Interviewer: The target is the bacterial enzyme D,D-heptose 1,7-bisphosphate phosphatase: MIKKRAIFLDRDGVINKKAKEHDYIKNWGEFEFLPHVADVISQLNKKFLVVVASNQQGISRGLMTLDDVNSIHANMKSELKKSNAIIDKIYVCPHYIKERCACRKPEPGMILQAAKELGIDLPNSYMIGDSITDIEAGKKAGCKTVLFGDTTAMQKVKPDFIARTILEIPNFIG

The starting design is a 68-residue minibinder: QGEKPTIKENWEAKRLAQELVKKYSDLEEIKRRFREEMRRRGYSDEYIEIMLPNFVDFVEGVRNGDFR

In silico complex, binder last:
Amino acid sequence: MIKKRAIFLDRDGVINKKAKEHDYIKNWGEFEFLPHVADVISQLNKKFLVVVASNQQGISRGLMTLDDVNSIHANMKSELKKSNAIIDKIYVCPHYIKERCACRKPEPGMILQAAKELGIDLPNSYMIGDSITDIEAGKKAGCKTVLFGDTTAMQKVKPDFIARTILEIPNFIG
Amino acid sequence: QGEKPTIKENWEAKRLAQELVKKYSDLEEIKRRFREEMRRRGYSDEYIEIMLPNFVDFVEGVRNGDFR
């Protein structure tokens, strides 16, 4: 079986603007794409599966529902499709951090599940995120890692690449 | 089968946690003021104790920056 390469994306802070401190994105009206996301995803689609891996502990904490998150993702995919940008699969961890599940980043469970379900060649794939937990999840899964944004997190974790804007990502993954 | 706080009630507790953490550092003082405020809003003491574990988790999340 021919294995496929993937780009794993965090959602909040990579695809969309983060919620305010101590808040969550709870409905489509609160969702705002970051610049250039659709165009870059469309370009990445030429060579990679594009897979979202997102922690959403607001679900288990009783602050929103899985249906709320699924509705956001349906709208997100619909808007991206207008620009020929495709998300191949979305994985959501709904668990509160105290549950110590295997899927919440920095654990690699969502990435590993995607690799099993979609036939992904992890060593030739990338995890892109704006936080330490994203980089740790990618490393544990055996992916190459990209730390995204204006980050001082470099002091705590060693990503393979750093991207200040999403436009830089195609430059070092080919 | 215990009752669980509704989404609205959890947001009430979370917003109050954000306010109280700005004013107080002692967890027992924060919990006392939470109970007083929920009682003022019309919740029974019994139900306030059902809400309290989530409130304490929200206080810790606000202090530690755990939002995801």

How does it sit?

Designer: Every structure here comes from a model, and every binding effect is computed from those structures, not measured. On the binder's first helix, I7 rests against target L63 and M64, while W11 covers target D23, Y24, K26 and L63. Binder N10, W11 and K14 hydrogen-bond to the target backbone at G62, L63 and H22, respectively.

On the third helix, F58 lies against target R61 and L63, V62 meets target H22, and D57 and E60 form salt bridges with target K98. The binder's tail ends in R68, which pairs with target D10 and D130.

Interviewer: What happens with W11K and F67H?

Designer: Computed binding goes down, and the mutant cannot be placed reliably. Binder F67 only grazes target Q57, so losing the broad W11 ring is the likelier cause, though the swaps come together.

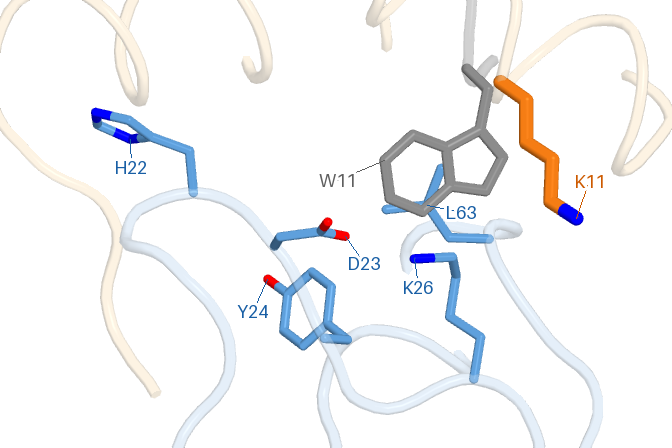
W11K beside target H22, D23, Y24, K26 and L63, with the old side chain gray, the new one orange and target residues blue. The close-ups each come from a single predicted structure, whose polar contacts are dashed; the text goes by what most predictions agree on, which may be fewer bonds.

Interviewer: And I7F with F67W?

Designer: The predicted effect is negative, again with no dependable placement. Both swaps add bulk, and phenylalanine may fit poorly where I7 meets target L63 and M64, but either could be responsible.

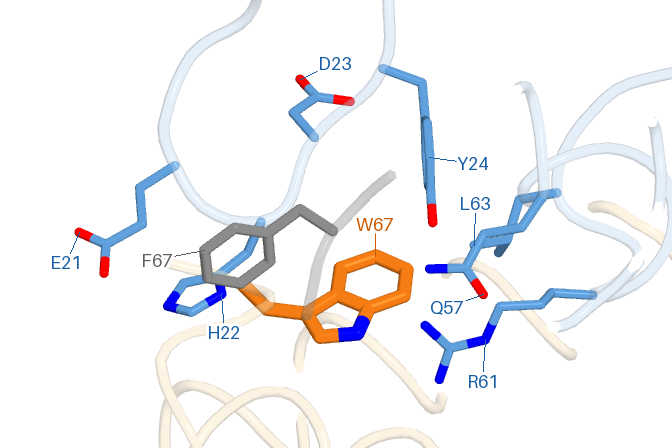
F67W overlaid on the starting pose, near target H22, Y24, Q57 and R61.

Interviewer: What about W11Q alone?

Designer: Computed binding is about unchanged, so the starting design remains the current lead. Glutamine gives up the ring's packing but keeps the hydrogen bond to the target's L63 backbone. Elsewhere some packing is lost, while binder I7 reaches target G62 and T65 and binder K14 pairs with target D23, which may compensate.

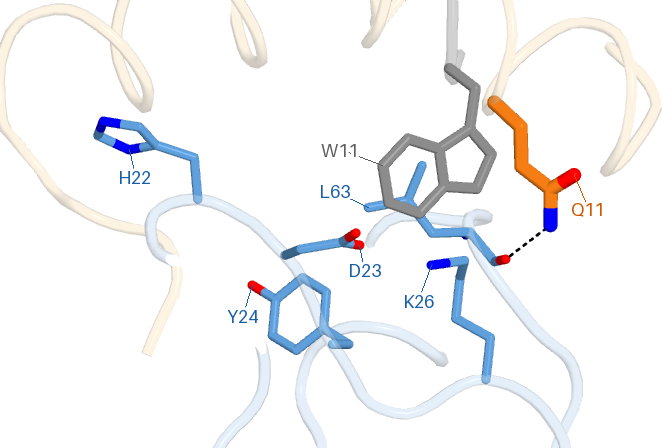
W11Q with target D23, Y24, K26 and L63.

Interviewer: What do D66E and F67M do in the tail?

Designer: This mutant is expected to be a stronger binder and becomes the current lead. Where D66 only skims the surface, the longer glutamate forms a salt bridge with target R61 and a hydrogen bond to target H22. The backbone of M67 also bonds to target Q57. Both positions engage more, so neither gets sole credit.

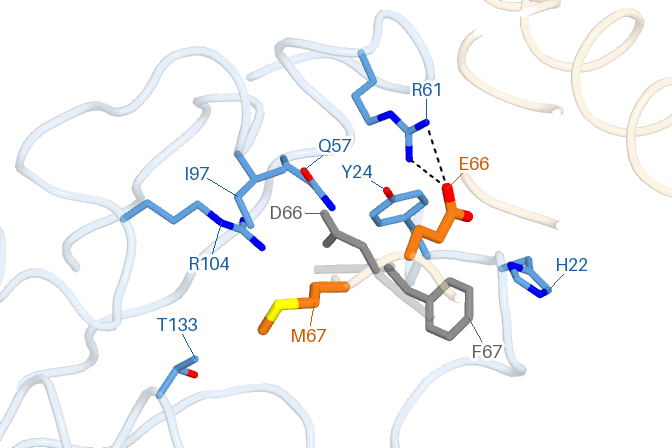
D66E and F67M among target H22, Y24, Q57 and R61.

Interviewer: On that background, E60K?

Designer: Computed binding goes down sharply, and no clear pose emerges. The swap replaces an acidic partner of target K98 with another positive charge, probably turning attraction into repulsion.

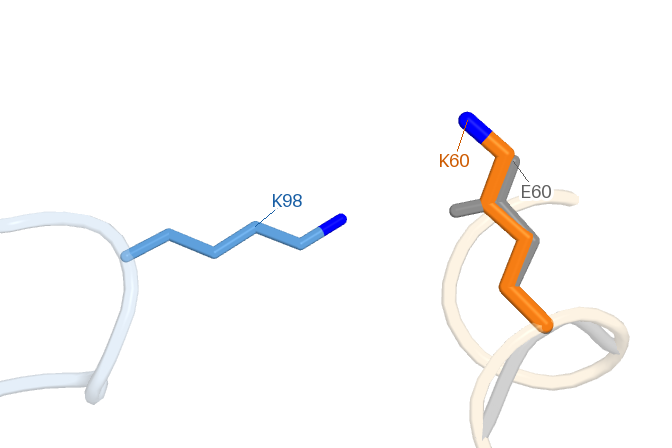
E60K overlaid on the current lead's pose, beside target K98.

Interviewer: How about N10V with E66G?

Designer: The predicted effect is strongly negative, and the placement is uncertain. Valine has no amide to bond with the target's G62 backbone, and glycine removes the acid that reaches target H22 and R61. Either loss could matter.

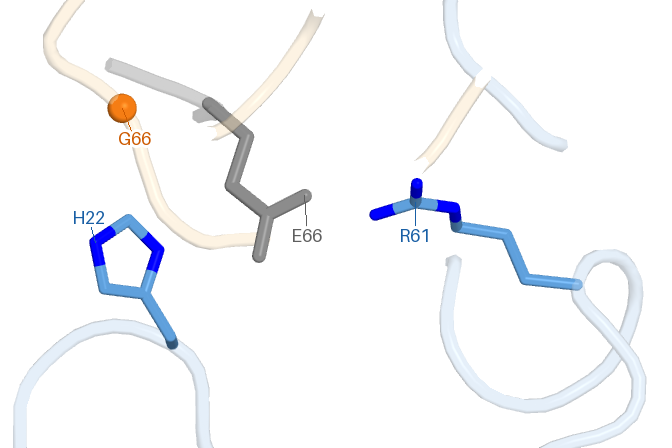
E66G overlaid on the current lead's pose, with target H22 and R61.

Interviewer: And K14P with Q18D?

Designer: That is expected to be a much weaker binder, with no trustworthy pose. Binder K14 contacts target H22 and L63, while Q18 just brushes that histidine. Proline lacks the backbone hydrogen a helix needs, so it may distort the first helix, although its effect is not isolated.

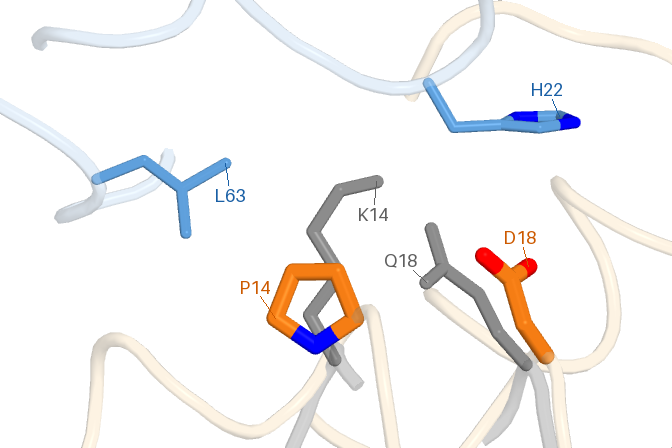
K14P and Q18D overlaid on the current lead's pose, by target H22 and L63.

Interviewer: What comes of I7Y and D57T?

Designer: Computed binding falls a long way, and the mutant has no settled position. In the current lead, D57 forms salt bridges with target R61 and K98 and a hydrogen bond with target Y96. Threonine removes that charge, while tyrosine may crowd target L63 and M64.

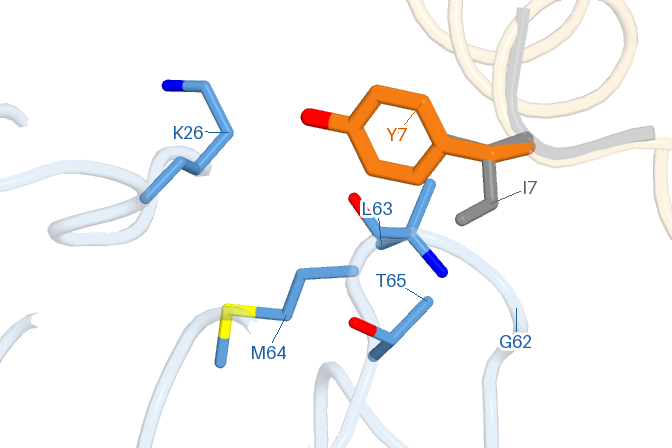
I7Y overlaid on the current lead's pose, near target G62, L63, M64 and T65.

Interviewer: And D57N with M67Q?

Designer: The predicted effect is again very negative, without a reliable pose. Asparagine keeps aspartate's shape but not its charge, which suggests the acid matters beside target R61 and K98. Still, M67Q also makes the tail more polar near target Q57, so the case is not clean.

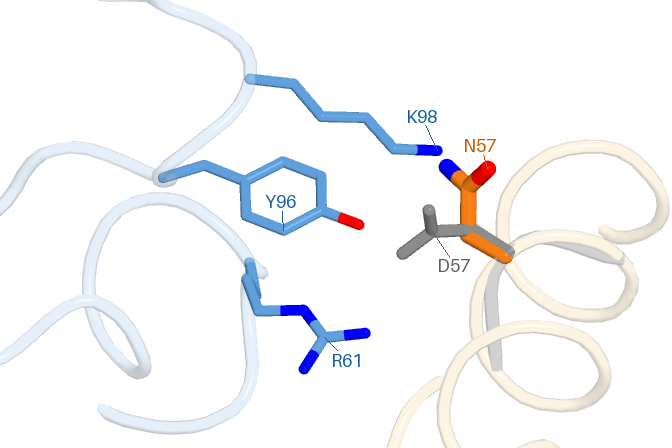
D57N overlaid on the current lead's pose, with target R61, Y96 and K98.

Interviewer: What does K14L do?

Designer: Computed binding goes up, making this the current lead. Leucine keeps the contact with target L63 and removes a positive charge near target R61. Lysine's bond to the target's H22 backbone passes to binder R15, which also pairs with target D23, and binder Q18 settles against target H22. These gains apparently outweigh lost hydrogen bonds to target Y96 and Q57. Unlike proline, leucine also suits a helix.

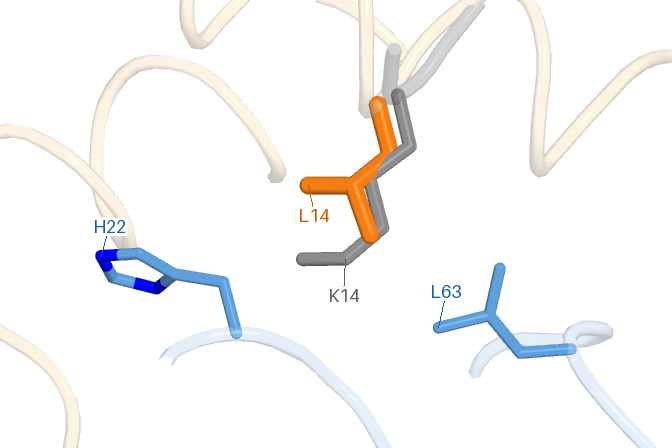
K14L beside target H22 and L63.

Interviewer: What about Q18E with G61A?

Designer: The predicted effect is positive, and both swaps join the current lead. E18 stays against target H22 and adds a hydrogen bond to it. A61 hardly reaches target R61, but alanine may steady the third helix. Binder D57 regains its bond to target Y96 while losing a backbone bond to target R61, and binder M67 engages target Y24 and Q57. Each swap's share is unknown.

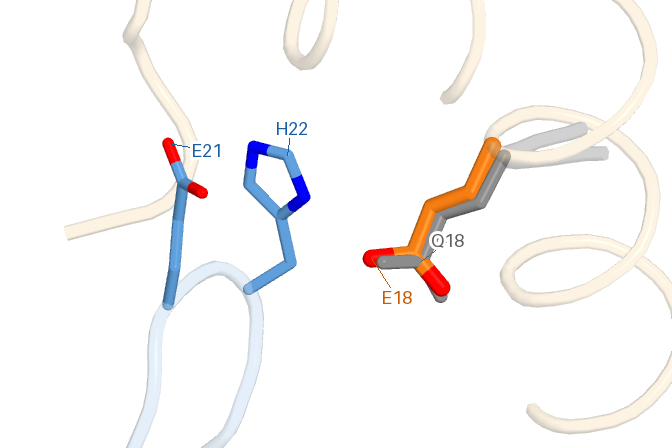
Q18E beside target E21 and H22.

Interviewer: And W11K by itself, on this version?

Designer: It is expected to be a far weaker binder. Of tryptophan's contacts, lysine keeps only target K26, itself positive. The bond to the target's L63 backbone disappears, and binder R15 lets go of target H22 and D23. Glutamine keeps that L63 bond and is tolerated in the starting design, so the lost bond or the added charge may matter more than ring size.

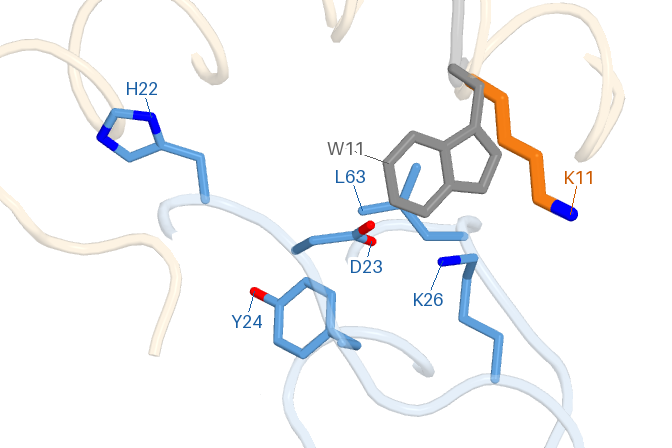
W11K with target H22, D23, Y24, K26 and L63.

Interviewer: How does A61P fare?

Designer: Computed binding drops steeply. Neither residue makes much contact, but binder E60 loses its salt bridge to target K98, and the tail loses contacts with target Q57 and R61. Proline probably disturbs the helix that positions them.

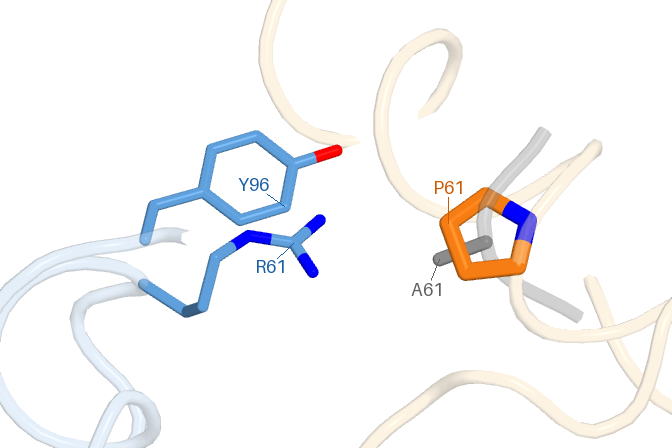
A61P near target R61 and Y96.

Interviewer: And F58Y?

Designer: This is expected to be a stronger binder, and it takes over as the current lead. The ring still lies against target R61 and L63, and the residue now hydrogen-bonds to that arginine's backbone. The added hydroxyl seems to supply a polar contact at no cost in packing.

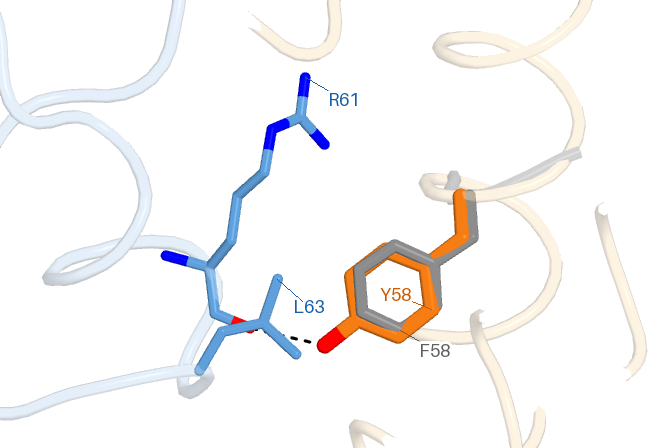
F58Y with target R61 and L63.

Interviewer: What about V62I?

Designer: The predicted effect is roughly neutral, so valine stays. Both side chains rest on target H22, and the extra carbon finds no new partner. Binder D57 loses its hydrogen bond to target Y96, with little apparent cost.

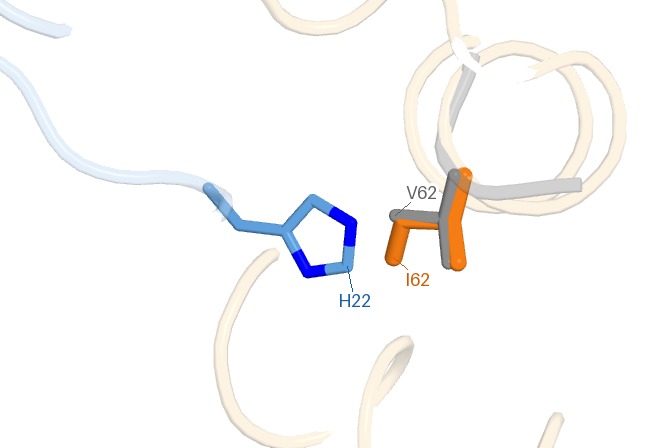
V62I beside target H22.

Interviewer: And V62I combined with Y47R?

Designer: Computed binding stays about level, and neither swap is kept. Isoleucine again meets target H22, while binder position 47 makes no lasting target contact as tyrosine or arginine.

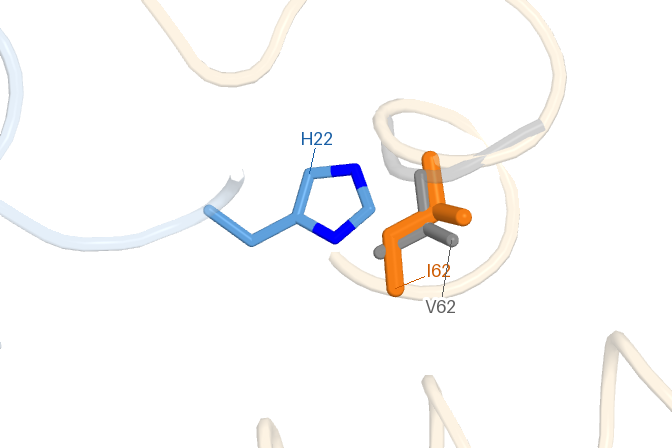
V62I in the double mutant, with target H22.

Interviewer: What happens with E66R?

Designer: The predicted effect is strongly negative. In the current lead, E66 now lies against target I97 and bonds through its backbone to target Q57. Arginine keeps that bond and adds one to target R61, but loses the I97 contact, and binder Y58 stops packing against target R61. A positive charge may be unwelcome so near a target arginine.

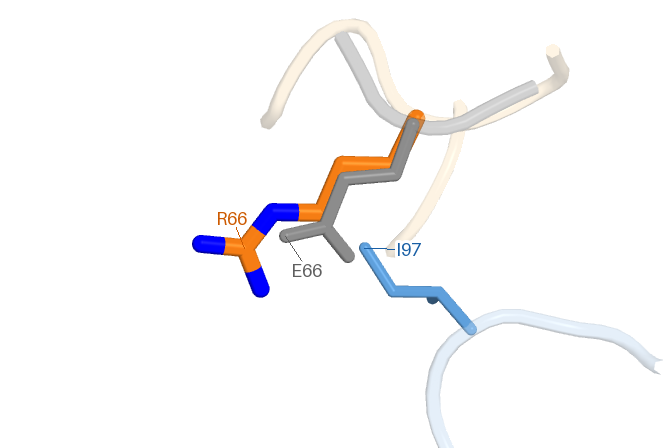
E66R beside target I97.

Interviewer: And Y43K?

Designer: Computed binding goes down, so tyrosine stays. This binder loop position has no consistent target contact before or after, so the contacts do not explain the result.

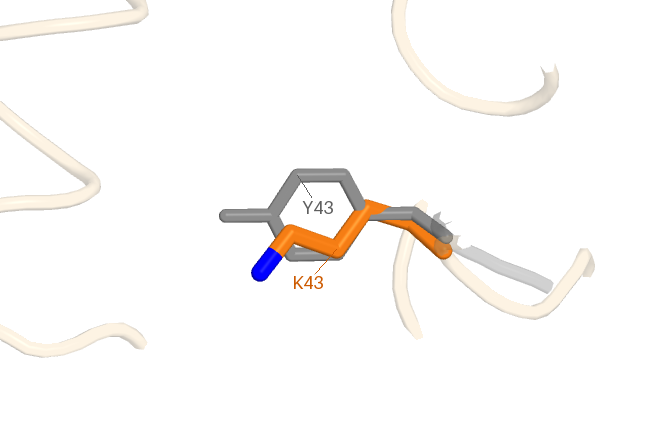
Y43K, with no target residue close enough to draw.

Interviewer: Which design comes out best overall?

Designer: The current lead, carrying K14L, Q18E, F58Y, G61A, D66E and F67M: QGEKPTIKENWEALRLAEELVKKYSDLEEIKRRFREEMRRRGYSDEYIEIMLPNFVDYVEAVRNGEMR

It is expected to be a much stronger binder than the start, and its interface is predicted with confidence.

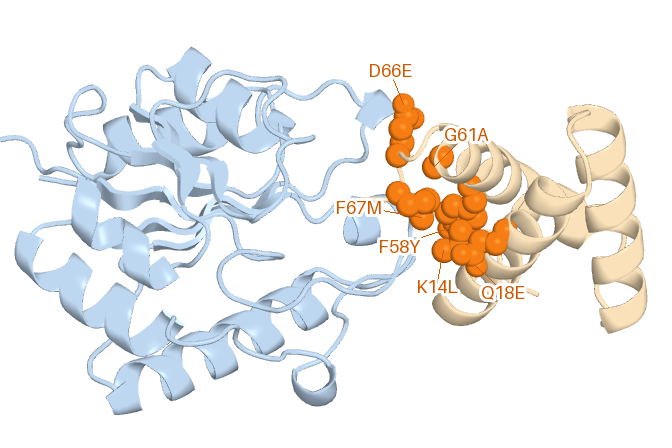
The final complex, with the target pale blue, the binder pale orange and side chains that differ from the start as orange spheres.

Interviewer: So what does this target want from a binder?

Designer: The predictions favor hydrophobic side chains around target L63, here binder I7, W11, L14 and Y58, combined with hydrogen bonds from N10, W11 and Y58 to the target backbone at R61 through L63. Glutamine can stand in at binder position 11, at least in the starting design. Around target H22 and D23, the favored design offers polar partners in R15 and E18, plus a branched nonpolar residue at binder position 62.

Facing the positive patch at target R61 and K98, the predictions favor acids at binder positions 60 and 66, and probably 57. In the tail, the flexible M67 fits against target H22, Y24 and R61, though its benefit is never isolated.

They disfavor positive charges at binder positions 11, 14, 60 and 66, and proline in the contacting helices. Even positions with little or no contact deserve care: alanine is favored over proline at binder position 61, and tyrosine over lysine at 43.